The surface that this nanobody covers on RelE, a bacterial addiction module toxin, is formed mainly by a strand near the N-terminus and the helices that follow it. Hydrophobic side chains lie across this face, interspersed with polar and charged ones.

Target sequence: MHYSLTIKRSALKEMQALPKADRTRLVAAIDALAENPHIGKLLKGNLSGLRRLRVGAYRVVYEINEDQVRILVLRVAHRKEVYR

Starting nanobody: QVQLQESGGGLVQPGGSLRLSCAASGFTTDIGPMNWVRQAPGEGREWVSSILDLLGLTYYADSVKGRFTIARDNVKNTLYLLMDSLKSDDTAVYYCARSRRLRSTDLEDFDSWGQGTQVTVSS

Structure prediction before any mutation:
């Protein structure tokens, strides 16, 4: 297991706005991507190439860079707002 | 590259307190969590505490929970470990370290280490 994790600043701000219990659960779920990066659903359309991880009522949109062995978290939002 | 330098160690009696500091320089905007790890004489390294300051999250090993407090001063770019109610088995070299993971106690995930500061708890 060797993927590194980075959270885009805008996604970090989205997480900062959430209740602490939700932030804790999201951190654990996002960290688990380092061991299983492809568990999230591949997205289509204008989000092609990105993946979505479900965490309760929240969705985490992320990309995998296979060449650099890195995961970048792009968005963390409630399921009703993640595609706005 | 991140450079980390610990300070504040020393000799203290059981029940005493110390505050360790870790100055970070060369730091970029990488969000990786900051950690304290210790190594007792003749033993491997043991994770002690982590902070994800920007998310308001802190974590502690069971052996130090309730006695140690991790904190970060973002203005000074300094990580702290406040150690209370020290015991002889807290004797160790204490390192600060940065992880490439958000939540891991596995030492292979730590990619930057300080030089360490000695804490000795002895009567």
């Amino acid at each position: 297991m060797h993927y590194s994790l980075t959270i885009k600043r805008s996604a970090l701000k989205e997480m900062q706005a959430l209740p602490k219990a939700d932030r804790t659960r999201l951190v654990a779920a996002i960290d688990a991507l380092a061991e299983n990066p492809h568990i999230g659903k591949l997205l289509k359309g204008n989000l092609s190439g990105l993946r979505r991880l479900r965490v309760g009522a929240y969705r985490v949109v992320y990309e995998i860079n296979e060449d650099q062995v890195r995961i970048l978290v792009l968005r963390v939002a409630h399921r009703k707002e993640v595609y706005r | 590259q991140v450079q980390l330098q610990e300070s504040g160690g020393g000799l203290v009696q059981p029940g005493g307190s110390l505050r360790l500091s870790c100055a970070a320089s060369g730091f970029t905007t990488d969000i990786g969590p900051m950690n304290w790890v210790r190594q007792a004489p003749g033993e491997g390294r043991e994770w002690v505490s982590s902070i994800l300051d920007l998310l308001g999250l802190t974590y502690y090993a069971d052996s130090v929970k309730g006695r140690f407090t991790i904190a970060r001063d973002n203005v000074k770019n300094t990580l702290y470990l406040l150690m209370d109610s020290l015991k002889s088995d807290d004797t160790a070299v204490y390192y600060c370290a940065r992880s490439r993971r958000l939540r891991s106690t596995d030492l292979e995930d730590f990619d930057s280490w300080g030089q360490g500061t000695q804490v000795t708890v002895s009567s």

None of these nanobodies has been made or assayed; all structures and effects on binding are computed. Numbering is sequential along each chain and follows no antibody scheme.

The starting design, our first reference, relies on two loops. In CDR2, Leu52, Leu55 and Leu57 rest on the target's helices. In CDR3, Arg100 pairs with the strand, while Arg101, Leu102 and Arg103 gather around target Asp31. Each round alters the reference, the best design so far, and is judged against it.

Round 1 makes the CDR3 swaps R101Q and L102I, and predicted affinity decreases. In the reference, Arg101 forms salt bridges with target Asp31 and Glu35, and Leu102 nestles against target Ile7, Ile30 and Asp31. Glutamine gives up the charge, while isoleucine branches closer to the backbone. Either could matter, but the variant has no reliable modelled position from which to tell.

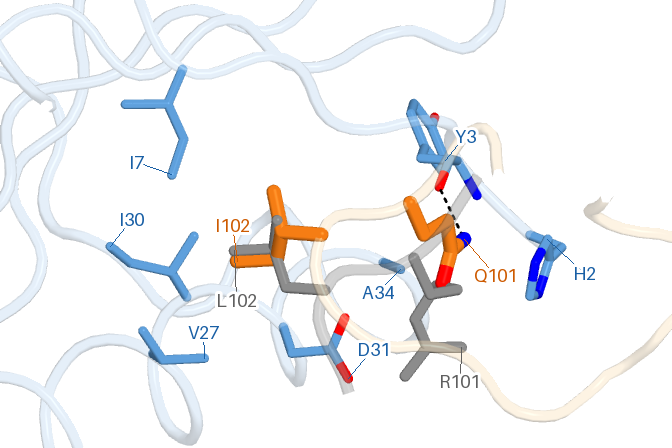
R101Q and L102I near target Ile7, Ile30, Asp31 and Ala34, with old side chains gray, new ones orange and target residues blue. Only one of the repeated predictions is pictured each time, with dashes for its possible hydrogen bonds; the text follows the consensus of the predictions, so the two can differ.

Round 2, L55N with R100S, is disfavored by the calculation. Leu55 lies against target Leu12 and Met15, a nonpolar patch that should suit asparagine poorly. Arg100 touches target Ser4 and shares a main-chain hydrogen bond with Leu5. Serine could in principle keep that bond, though the new contacts are uncertain.

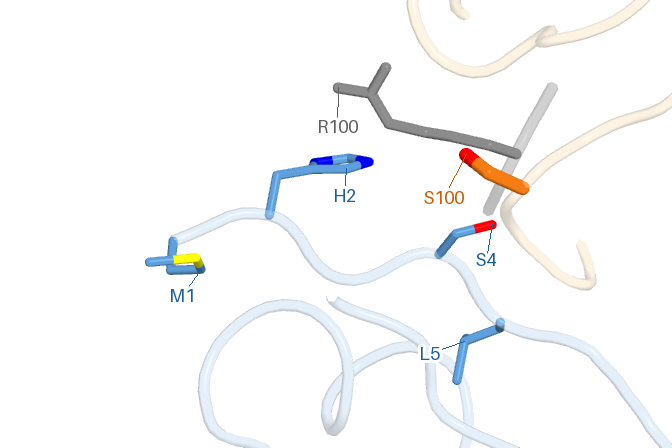
R100S beside target His2, Ser4 and Leu5.

With L102R and D109M in round 3, computed binding goes down sharply. Asp109, in CDR3, has no lasting contact with the target, so suspicion falls on position 102. The variant cannot be placed with confidence, but a long, charged arginine seems a poor substitute for a leucine lying against two target isoleucines.

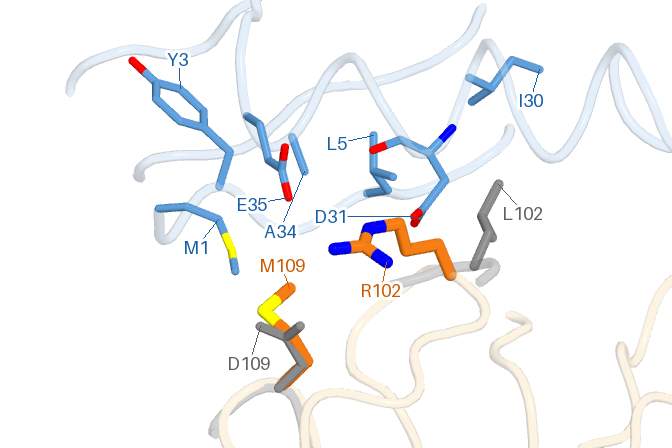
L102R and D109M, overlaid on the reference pose, with target Leu5, Ile30, Asp31 and Glu35.

Round 4 introduces L55W and D109W, a pair expected to reduce affinity greatly. Tryptophan is hydrophobic, but its broad ring may not fit where Leu55 meets target Leu12 and Met15. Together with round 2, this suggests that both size and polarity count here, although the second swap and an unsettled binding mode leave room for doubt.

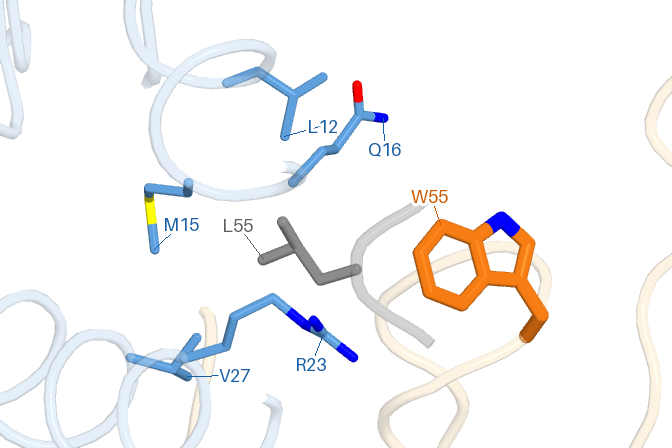
L55W, superimposed on the reference pose, among target Leu12, Met15, Gln16 and Arg23.

In round 5, the design carrying I31K and L102H underperforms badly in silico. The nanobody's Ile31, in CDR1, only grazes target Leu12, whereas Leu102 is closely engaged. No dependable complex emerges, but putting a polar imidazole beside target Ile7 and Ile30 is the likelier cost.

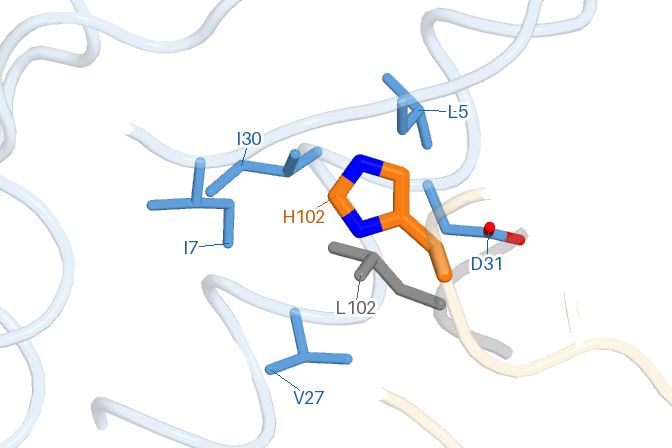
L102H, laid onto the reference pose, facing target Ile7, Val27, Ile30 and Asp31.

Round 6 combines I31V with R101Y, and predicted affinity falls. Valine trims a marginal CDR1 side chain. Tyrosine might still lean on target Ala34, as Arg101 does, but cannot form salt bridges with Asp31 and Glu35. Lost charge is a plausible cause, with no trustworthy new geometry to confirm it.

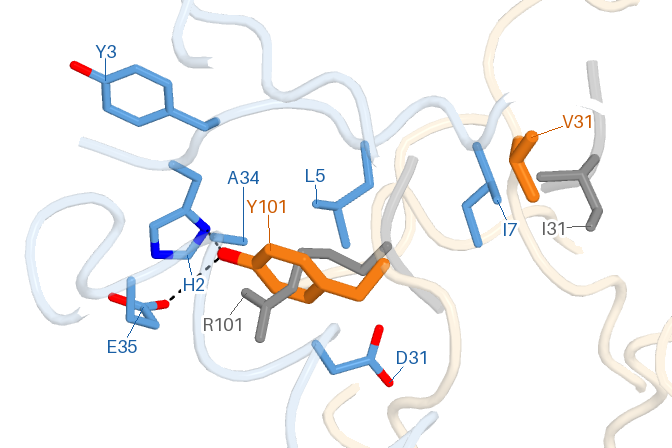
R101Y and I31V, shown with target Ile7, Asp31, Ala34 and Glu35.

Round 7 pairs L54E with R101Q, and the calculation disfavors it. Leu54, in CDR2, bonds to target Gln16 through its own backbone, which glutamate could also do. The variant's placement is unclear, but this is the third losing design to neutralize position 101 beside the target's acidic pair.

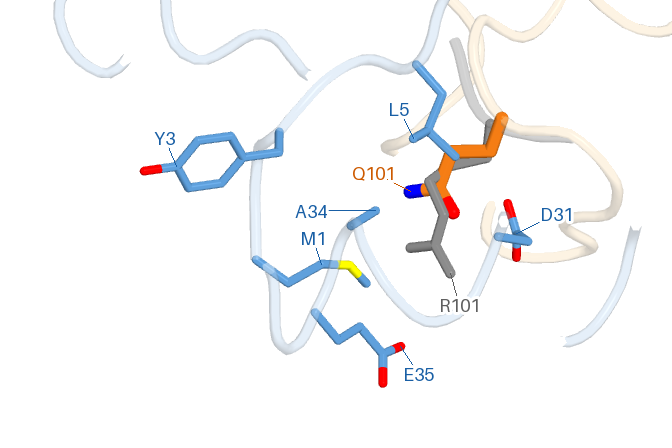
R101Q, overlaid on the reference pose, near target Asp31, Ala34 and Glu35.

T29D and G56Q, in round 8, leave computed binding essentially unchanged. Thr29, in CDR1, brushes target Arg9, and aspartate makes no stable contact despite its complementary charge. In CDR2, Gly56 skims target Lys20, and glutamine only skims Lys20 and Arg23. Both positions appear peripheral, and the starting design remains the reference.

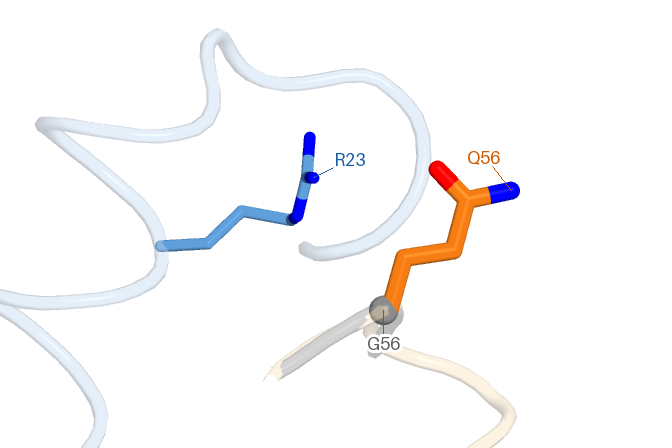
G56Q next to target Arg23.

Round 9 brings T29S and R103Y, and predicted affinity increases. Ser29 drops the faint contact with target Arg9. Tyr103 keeps the hydrogen bond from its backbone to target Asp31 but lacks arginine's packing there, while the nanobody's Leu57 shifts from target Val27 to Arg23. These contacts do not readily explain the gain. Both swaps pass into the new reference.

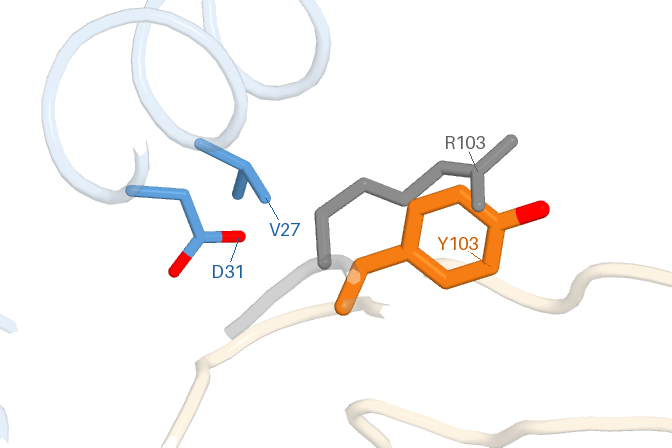
R103Y beside target Val27 and Asp31.

In round 10, L55I and L102Y are strongly disfavored by the calculation. Leu102 now touches target Val27 as well as Ile7, Ile30 and Asp31, a niche that may be too tight for tyrosine. Isoleucine also changes the shape offered to target Leu12 and Met15. With two swaps and no well-defined complex, the loss cannot be apportioned.

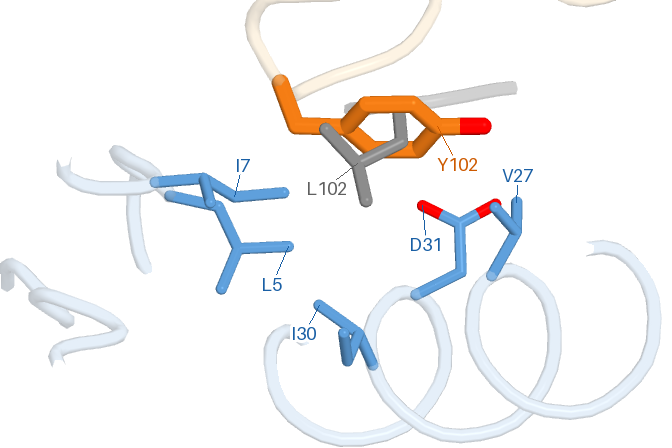
L102Y among target Leu5, Ile7, Val27, Ile30 and Asp31.

Round 11 tries R101S and L102D, and computed binding drops steeply. In this reference, Arg101 rests on target Asp31 and Ala34, which a short serine may fail to reach. Aspartate would bring a negative charge into the hydrophobic niche of Leu102, right beside target Asp31. Poor solvation and repulsion are likely, though the model settles on no clear arrangement.

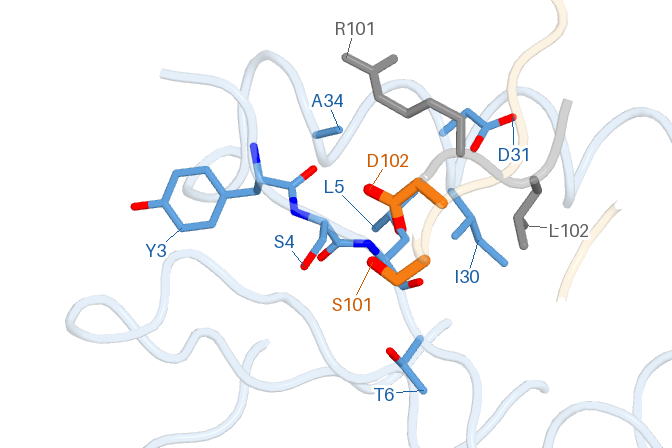
L102D and R101S, superimposed on the reference pose, near target Leu5, Ile30, Asp31 and Ala34.

R101Y and Y103R, the swaps of round 12, are expected to reduce affinity substantially. The first removes the arginine lying along target Asp31 and Ala34. The second reverses part of round 9, at a residue whose backbone bonds to Asp31. The new contacts cannot be read reliably, but the result fits the earlier loss with tyrosine at 101.

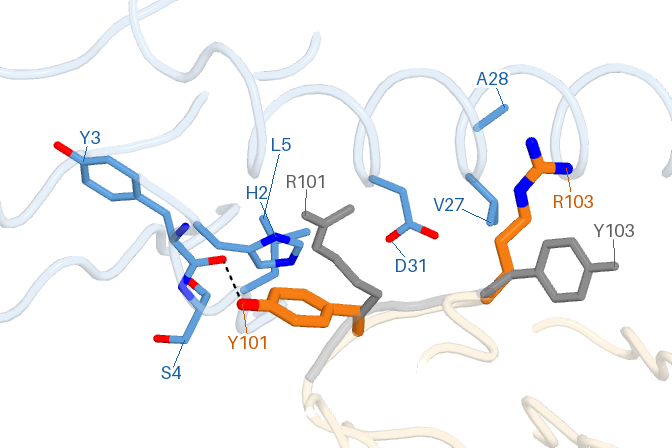
R101Y and Y103R, with target Tyr3, Leu5, Val27 and Asp31.

Round 13 makes L54D and R101K, and the design outperforms the reference by a wide margin in silico. Asp54 retains the backbone bond to target Gln16 and adds packing against Leu12. Lys101 still lies on target Asp31 and Ala34, and it also forms a salt bridge with Glu35, as Arg101 does in the starting design but not in the round 9 design.

The neighboring Arg100 gains a salt bridge to target Glu35 too, along with contact with His2 and a hydrogen bond to the backbone of Tyr3. Lysine may preserve the useful charge while its smaller tip leaves Arg100 room to settle. Neither swap is tested alone, and both are carried forward.

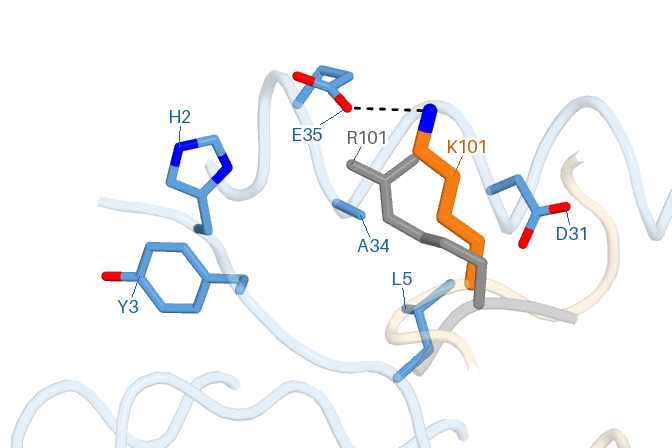
R101K near target His2, Tyr3, Asp31, Ala34 and Glu35.

With D54Y and G56N in round 14, predicted affinity decreases. Locally, little seems amiss: Tyr54 keeps the contacts with target Leu12 and Gln16, and the backbone of Asn56 bonds to Arg23. In CDR3, Leu102 gains contact with target Leu5, but Arg100 loses its hydrogen bonds to Tyr3 and Leu5 and its packing on Ser4. Changes in one loop may thus loosen another loop's hold.

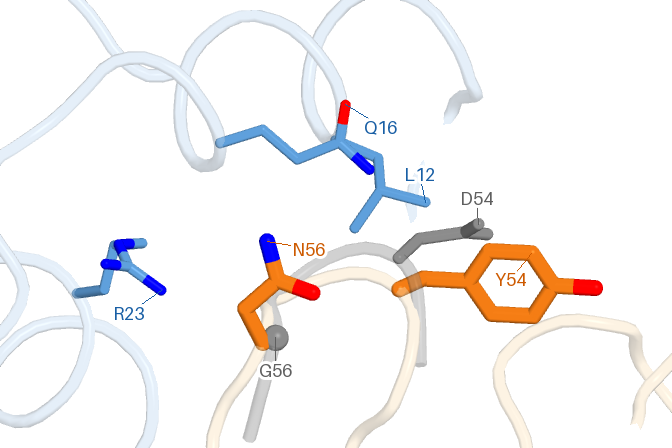
D54Y and G56N beside target Leu12, Gln16 and Arg23.

Round 15 introduces D30Q and Y103N, and computed binding goes down markedly. Gln30, in CDR1, reaches target Thr6, where aspartate has no steady partner, and Asn103 preserves the backbone bond to target Asp31. The contacts therefore leave the loss unexplained. The charge at 30 or the ring at 103 may contribute in less direct ways.

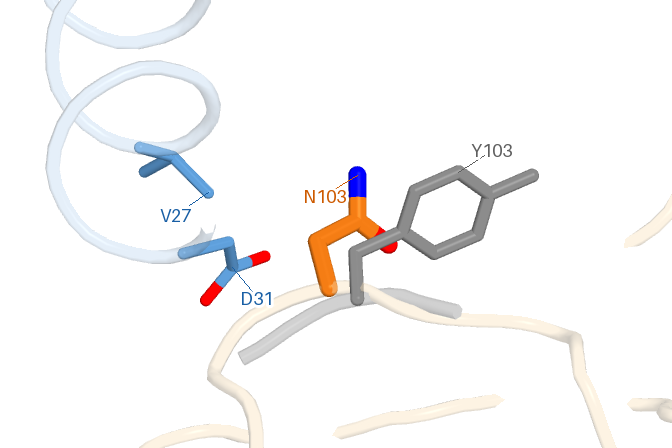
Y103N next to target Val27 and Asp31.

Round 16, G32Y with D111V, is favored by the calculation. Gly32, in CDR1, makes no persistent contact, whereas tyrosine lies against target Thr6 and hydrogen-bonds to Arg70. The nanobody's Asp30 now meets Thr6 as well. In CDR3, Val111 gives up aspartate's glancing contact with target Ser4. The tyrosine is the more apparent source of the gain, though it is not isolated, and both swaps are kept.

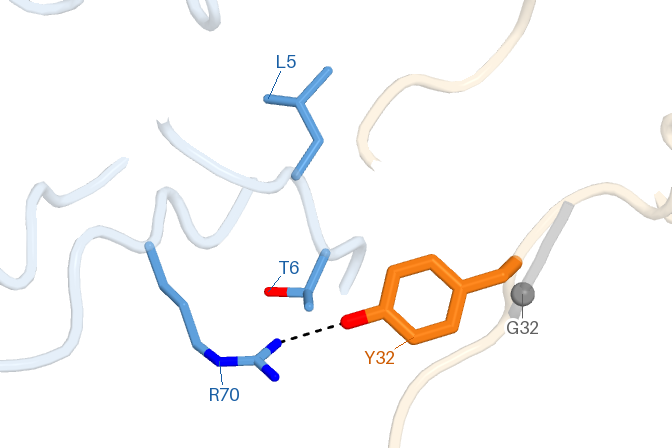
G32Y with target Leu5, Thr6 and Arg70.

The round 16 design is the best overall. It carries T29S, G32Y, L54D, R101K, R103Y and D111V, and its predicted affinity is far above that of the start.

Final nanobody: QVQLQESGGGLVQPGGSLRLSCAASGFTSDIYPMNWVRQAPGEGREWVSSILDDLGLTYYADSVKGRFTIARDNVKNTLYLLMDSLKSDDTAVYYCARSRKLYSTDLEDFVSWGQGTQVTVSS

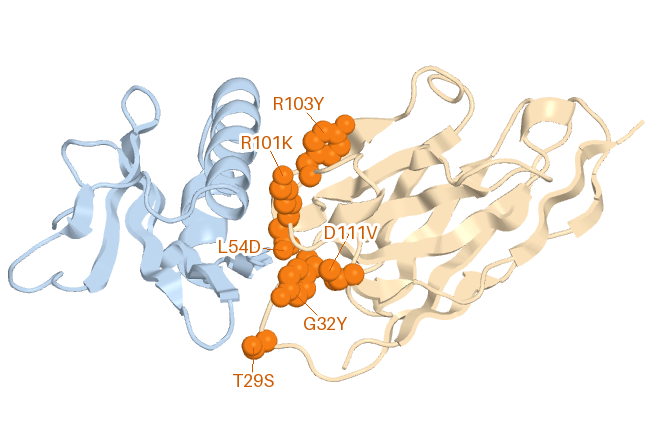
The whole final complex, with the target pale blue, the nanobody pale orange and side chains that differ from the start as orange spheres.

Against this face of RelE, the predictions favor two hydrophobic anchors of leucine's size and shape. The nanobody's Leu55 covers target Leu12 and Met15, and its Leu102 sits among target Ile7, Val27 and Ile30. Beside them, the predictions favor positive charge: Arg100 and Lys101 both pair with target Glu35, and Arg100 also ties CDR3 to the N-terminal strand.

At the rim, the preferred design has Asp54 and Tyr103, whose backbones bond to target Gln16 and Asp31 respectively. Its Tyr32 and Asp30 cover target Thr6 and engage Arg70, by a hydrogen bond and a salt bridge. Its Asp109 remains near the like charge of target Glu35, a possible liability.

Because every swap comes with a partner, these preferences are inferred from recurring patterns. The calculations argue against polar, charged, aromatic or beta-branched replacements for the anchoring leucines, against a neutral residue at 101, and against changes elsewhere that draw Arg100 away from the target's strand.